Mutating a minibinder against a Micrococcales cupin domain-containing protein

Target sequence: MRQSTTNGPIDYRNDGEWGPAYLLRTDSLDLGVVRLRPGDLVDNHYHEHCDESFVVLEGECTLWTDMSRRSTMRQGEVYSCAPGERHCVVNESDADCRFVFIKSPPSPGDTIPDAWLPPRAADAG

Starting binder, 65 residues: MTYDPPPFEDDEELAYYRRKAESLRSYLADGTGWQPNWDYSEADARRYARDLIALYEAAKAKREQ

Predicted starting complex, target first:
């Protein structure tokens, strides 16, 4: 059995303040948490060989899929992106958003960027 | 890269992407500013940064017309 937490101090990638932090890495999955401050963005990308799933812990954020579909991910909601499905997450709210991400199976080198400028118009949602 | 971006819709969107492009240029110049996802190879990170800057310039040019 392994234990970790999303509720303690977390050393997020960007100066400890925001972005991803891996919490569990096993042979079957990678699991972590992302903090996005208002305006922060996870750049558009996809995976060839894994699903990436999201569970919102607090706040809300915008999920763009396949550079076209816009969804608002809210606390307690669960989303999943299949292999090949582009996704981009942006915090368009005025408060922090935190969500768990799960990549299964782990696939080293399987995060492939796909440059895109998500719309950031006011009142996007 | 075959995506042709639309023009920026307003000055707030332009300002956000101007700052991002400046940060990406810093990354390309000396590894400061924007940092790639931990899972990117160096080659993919640099390609992504160049591509996003190009998209920013294209969208900016369309708005200024």
């Amino acid at each position: 059995m392994r234990q970790s937490t999303t509720n303690g101090p977390i050393d997020y990638r960007n100066d400890g303040e925001w972005g991803p932090a891996y919490l569990l890495r096993t042979d079957s999955l990678d699991l972590g948490v992302v903090r996005l401050r208002p305006g922060d963005l996870v750049d558009n990308h996809y995976h060839e060989h894994c699903d990436e799933s999201f569970v919102v812990l607090e706040g809300e954020c915008t999920l763009w899929t396949d550079m076209s579909r816009r969804s608002t991910m809210r606390q307690g909601e669960v989303y999943s992106c299949a292999p090949g499905e582009r996704h981009c997450v942006v915090n368009e709210s005025d408060a922090d958003c935190r969500f768990v991400f799960i990549k299964s199976p782990p696939s080293p080198g399987d995060t492939i960027p796909d440059a895109w400028l998500p719309p950031r118009a006011a009142d996007a949602g | 890269m075959t995506y042709d971006p639309p023009p920026f819709e307003d000055d707030e969107e332009l300002a956000y992407y101007r700052r991002k492009a400046e940060s990406l240029r810093s990354y390309l110049a000396d590894g400061t500013g924007w940092q790639p996802n931990w899972d990117y190879s160096e080659a993919d990170a640099r390609r992504y940064a160049r591509d996003l800057i190009a998209l920013y310039e294209a969208a900016k040019a369309k708005r200024e017309q």

The site combines a target loop running from G109 to A122 with nearby residues including R13, Y22, D43 and K103. The binder meets it with two helices and their adjoining loops. All structures and binding effects here are computed, and none is measured. Each candidate is made from the baseline, the best design so far, and only an improvement replaces it.

The first candidate, W38S, removes a binder loop tryptophan that rests on target R13 and Y22. It is predicted to perform on par with the baseline. Serine only grazes R13, but binder N37 gains a hydrogen bond to that arginine, which may compensate.

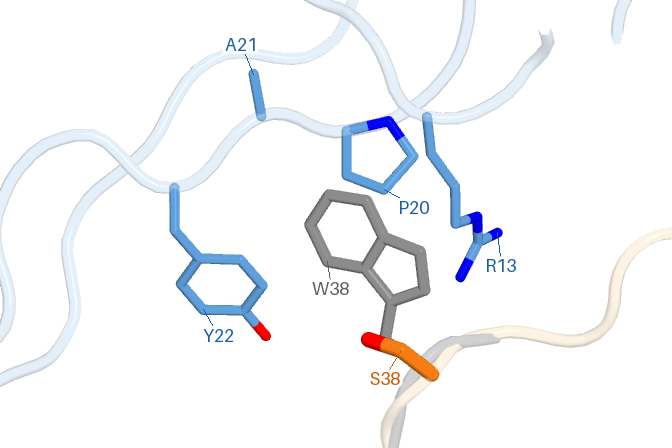
W38S, with the old side chain gray, the new one orange, and target R13, P20, A21 and Y22 blue. The close-ups each come from a single predicted structure, whose polar contacts are dashed; only those that persist from model to model count as bonds in the text.

L52P replaces a helix 2 leucine lying against target A115, W116 and L117. With this mutation, predicted binding is greatly weakened. The binder cannot be placed reliably, probably because proline disrupts the helix.

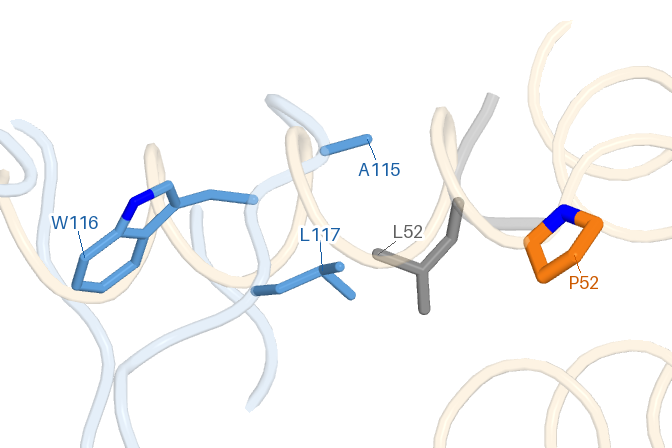
L52P laid onto the earlier pose, beside target A115, W116 and L117.

K20R changes the helix 1 lysine that forms a salt bridge with target D43. The prediction is essentially unchanged binding. Arginine keeps the bridge and reaches target L41, a gain perhaps offset as binder W34 and L52 lose contact with target D43 and W116, respectively.

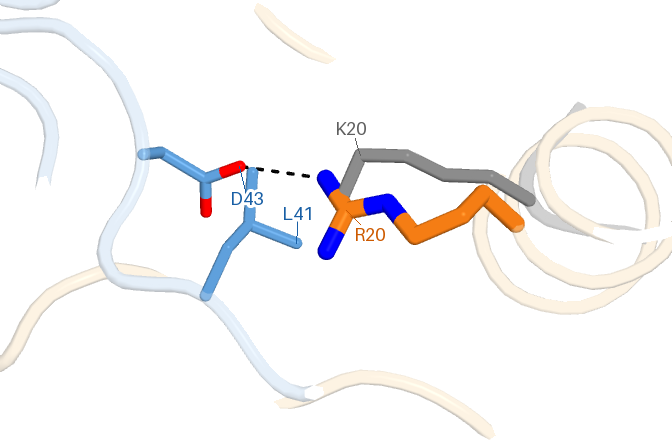
K20R with target L41 and D43.

Consider D39Q, at a loop aspartate that hydrogen-bonds to target Y22 and T111 and pairs with K103. It hurts predicted binding. Glutamine holds only T111, suggesting that a longer, neutral side chain suits this polar patch less well.

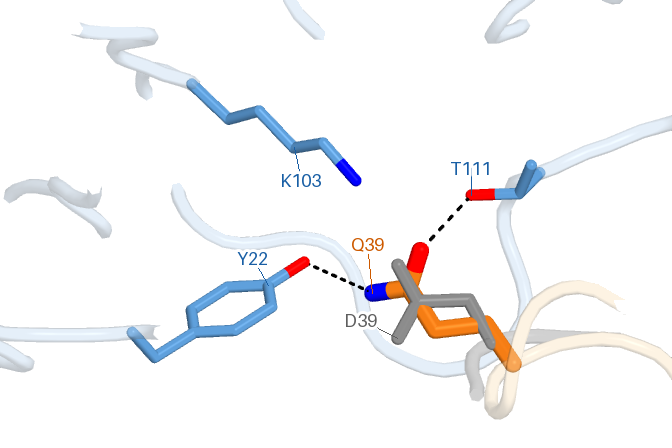
D39Q with target Y22, K103 and T111.

N37S shortens a loop residue that brushes target R13 and T111. The candidate is expected to perform about as well as the baseline. Serine still skims R13, and there was apparently little to lose.

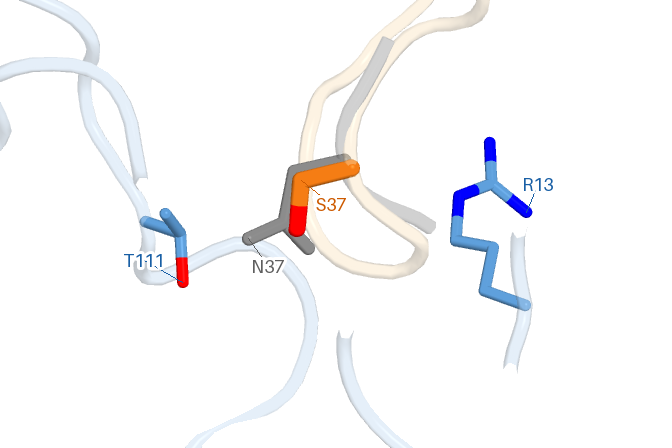
N37S with target R13 and T111.

Y17Q replaces a helix 1 tyrosine that lies against target L117, P118 and R120 and hydrogen-bonds to the P118 backbone. Introducing it weakens modelled binding. No dependable pose emerges, though losing the ring's broad packing surface is a plausible cause.

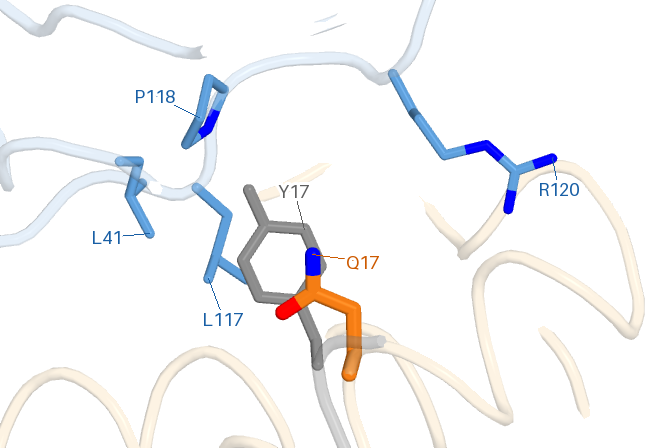
Y17Q with target L41, L117, P118 and R120.

W34S removes a loop tryptophan that hydrogen-bonds to target D43. The predicted effect is negligible. Serine makes no lasting contact, while gains and losses elsewhere, along target W116 to R120, may cancel out.

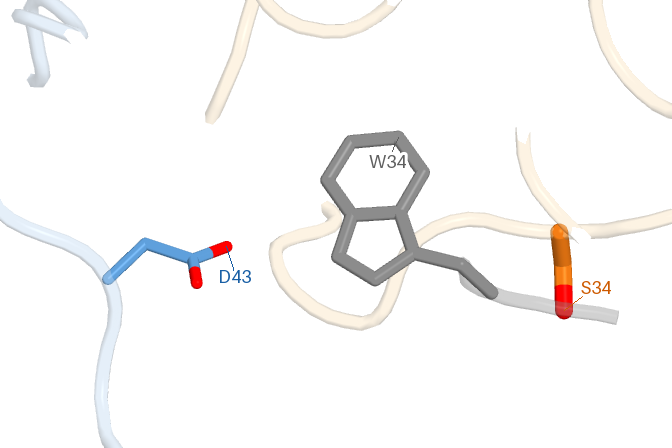
W34S with target D43.

Take Y48F, at a helix 2 tyrosine that hydrogen-bonds to target D43 and packs against D43, P113, D114 and A115. It helps predicted binding and joins the baseline. Phenylalanine stays on D43, P113 and A115 without the hydrogen bond, and other contacts lapse, including that of binder D39 with target Y22. The spot may prefer a nonpolar ring, but the contacts do not explain the gain.

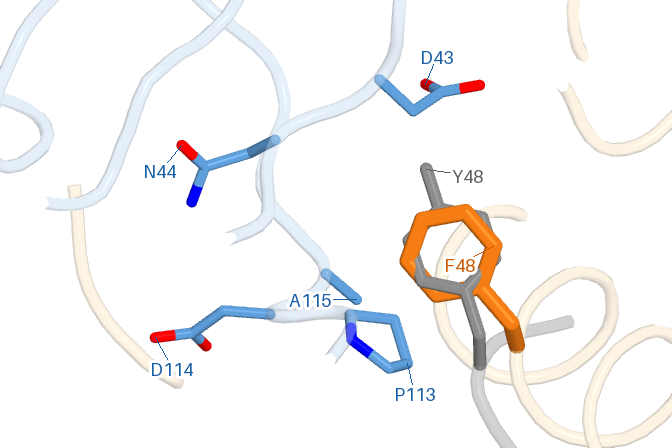
Y48F with target D43, N44, P113, D114 and A115.

W38Y changes the loop tryptophan, which now touches target T111 and makes a backbone hydrogen bond to R13. The candidate is predicted to roughly match the baseline, so W38 stays. Tyrosine keeps those contacts, packs against target V42 and H45 and hydrogen-bonds to H45, with no evident benefit.

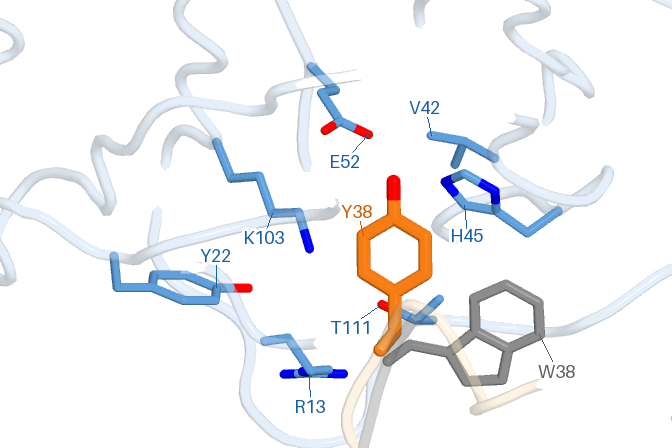
W38Y with target residues including R13, V42, H45 and T111.

E13D shortens a helix 1 glutamate that rests on target R120 and hydrogen-bonds to its backbone. With aspartate there, computed binding is weakened. The packing survives but the bond does not, suggesting that reach matters even when charge is conserved.

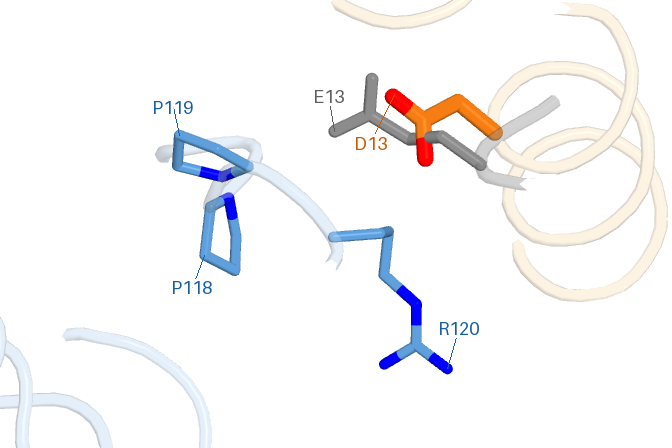
E13D with target P118, P119 and R120.

K20Y puts a ring in place of the helix 1 lysine paired with target D43. The prediction is enhanced binding, and the mutation is carried forward. Tyrosine hydrogen-bonds to D43 and lies against target L41 and L117, likely helping by covering these hydrophobic residues while keeping a polar partner. Binder N37 also gains a bond to D43, and binder W38 meets target K103.

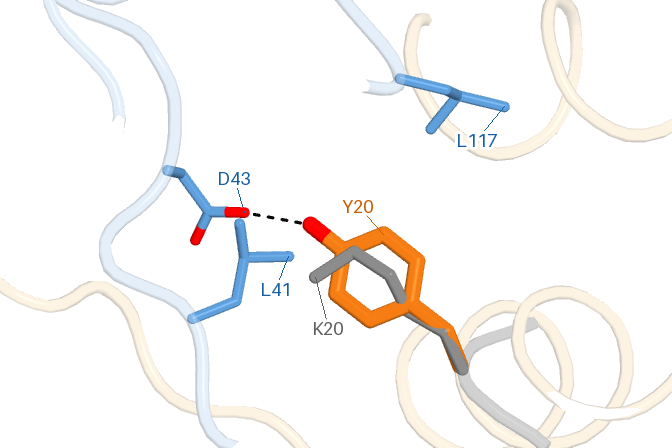
K20Y with target L41, D43 and L117.

Consider M1R, at the binder's N-terminus, where methionine has no stable target contact. It hurts modelled binding. Arginine forms a salt bridge with target D114, but binder Y20 leaves target L117 and binder W34 loses its bond to target D43. Those losses may outweigh the new bridge.

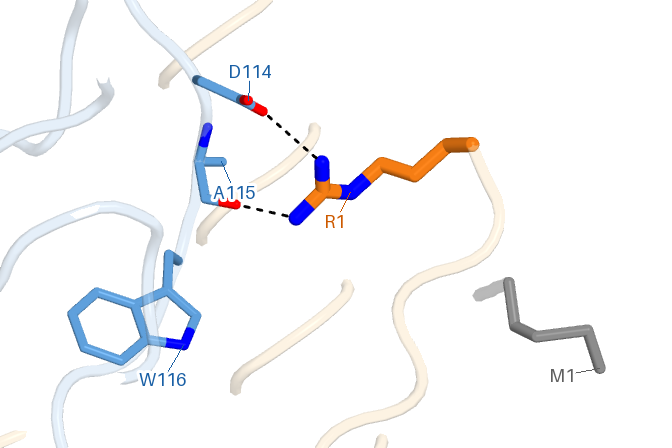
M1R with target D114, A115 and W116, the old binder laid onto the new pose.

L52G strips the side chain from the helix 2 leucine, which now packs only against target A115. The candidate is predicted to outperform the baseline and replaces it. Glycine just grazes target A115 and L117. Binder N37 trades its hydrogen bonds for packing on target T111, while binder W38 and D39 settle against target R13 and G109, respectively. Less bulk may let the binder seat differently, without the backbone distortion expected from proline.

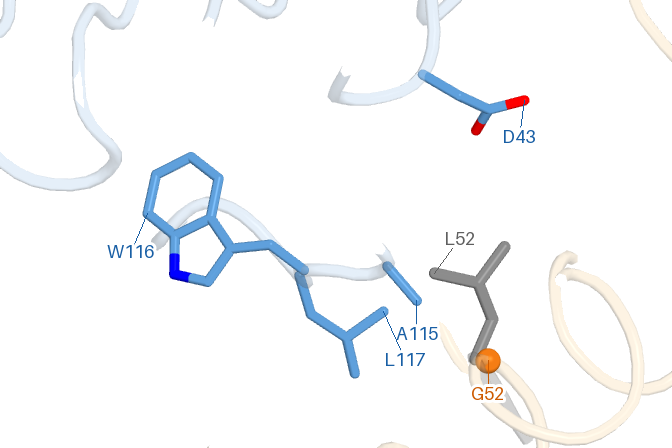
L52G with target D43, A115, W116 and L117.

D39A trims the loop aspartate, now lying against target G109 and T111 and hydrogen-bonded to T111. This change sharply weakens predicted binding. Alanine holds no steady contact, and binder N37 and W38 lose packing too, so a polar group here may help position the loop.

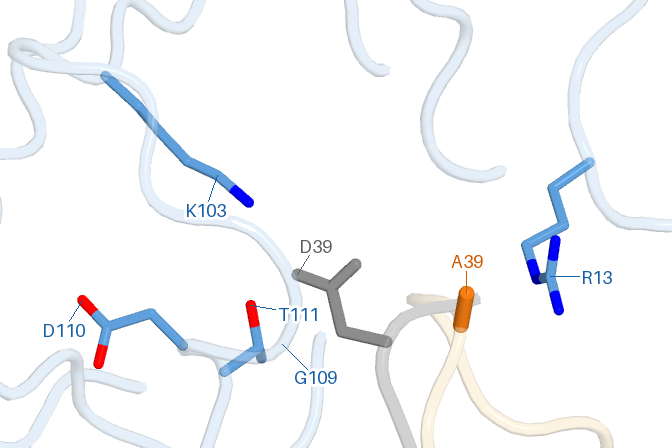
D39A with target R13, K103, G109, D110 and T111.

Y20K restores lysine where tyrosine touches target L41 and L117 and bonds to D43. The prediction is greatly reduced binding. The salt bridge with D43 returns but the leucine contacts vanish, suggesting that the ring's packing is worth more than the charge.

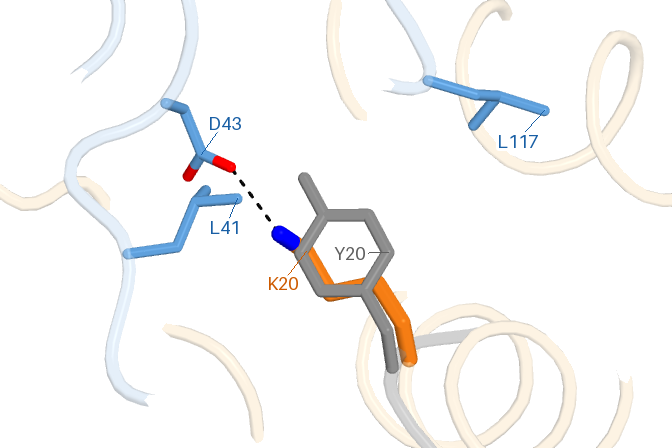
Y20K with target L41, D43 and L117.

Take D39S, another replacement for the aspartate on target G109 and T111. It leaves predicted binding about the same, and D39 stays. Serine touches both only lightly. Given the glutamine and alanine results, being short and polar may matter more here than being charged.

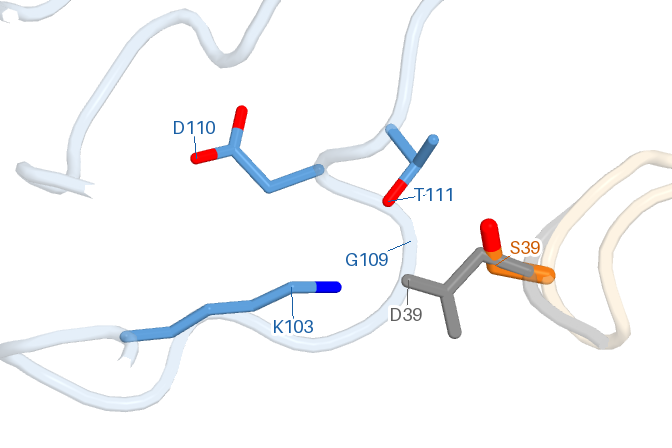
D39S with target K103, G109, D110 and T111.

Y20T puts a short, branched residue in place of the tyrosine spanning target L41, D43 and L117. The candidate is expected to perform far worse than the baseline. Threonine has a hydroxyl but makes no lasting contact, presumably for lack of reach, and binder Y16 loses its hold on target G39.

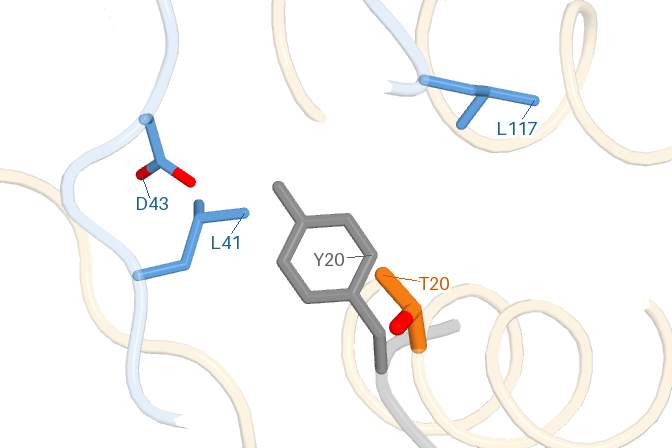
Y20T with target L41, D43 and L117.

L55F enlarges a helix 2 leucine nestled against target A115, W116 and L117. With phenylalanine there, computed binding is much weaker. The pose is uncertain, so crowding by the rigid ring is only a possible explanation.

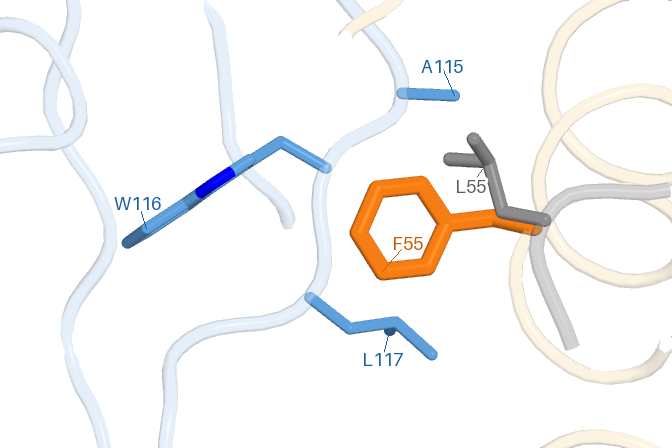
L55F with target A115, W116 and L117.

E9D shortens a loop glutamate that only just reaches target A121. The prediction is reduced binding. Aspartate has no stable contact, and binder D44 gains one with target P113, but these small shifts do not explain the decline.

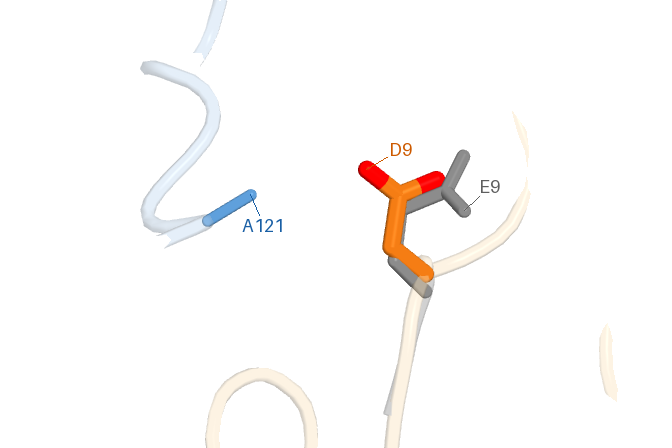
E9D with target A121.

The best design is K20Y/Y48F/L52G, which has a confidently modelled interface and is predicted to bind far better than the start.

Final sequence: MTYDPPPFEDDEELAYYRRYAESLRSYLADGTGWQPNWDYSEADARRFARDGIALYEAAKAKREQ

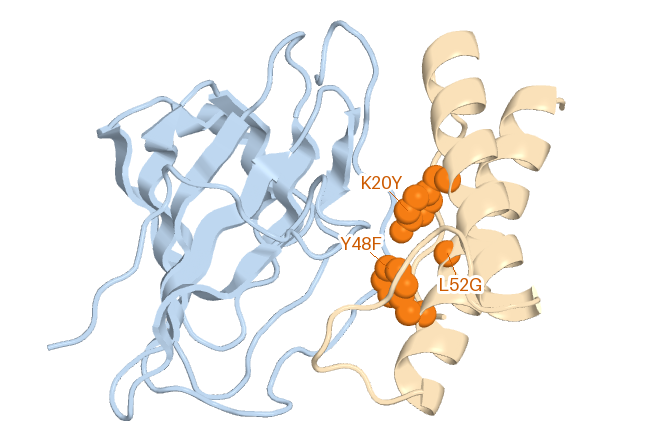
The final complex, with the target pale blue, the binder pale orange and the side chains changed by K20Y/Y48F/L52G as orange spheres.

The predictions favor aromatic and hydrophobic packing along the target loop from P113 to R120. On the binder, that means tyrosine at 17, phenylalanine at 48, leucine at 55, and a tyrosine at 20 that spans target L41, D43 and L117. They also favor a glutamate at binder position 13, long enough to reach the target R120 backbone, and a short polar residue at 39, aspartate or serine, beside target T111. Glycine is preferred to leucine at binder position 52, at least alongside Y20 and F48, while 34, 37 and 38 tolerate the substitutions tried.

The predictions argue against proline at binder position 52, phenylalanine at 55, losing the ring at 17 or 20, alanine or glutamine at 39, and shortening the glutamates at 9 or 13. A new salt bridge does not ensure better predicted binding either, as arginine at 1 and lysine at 20 show.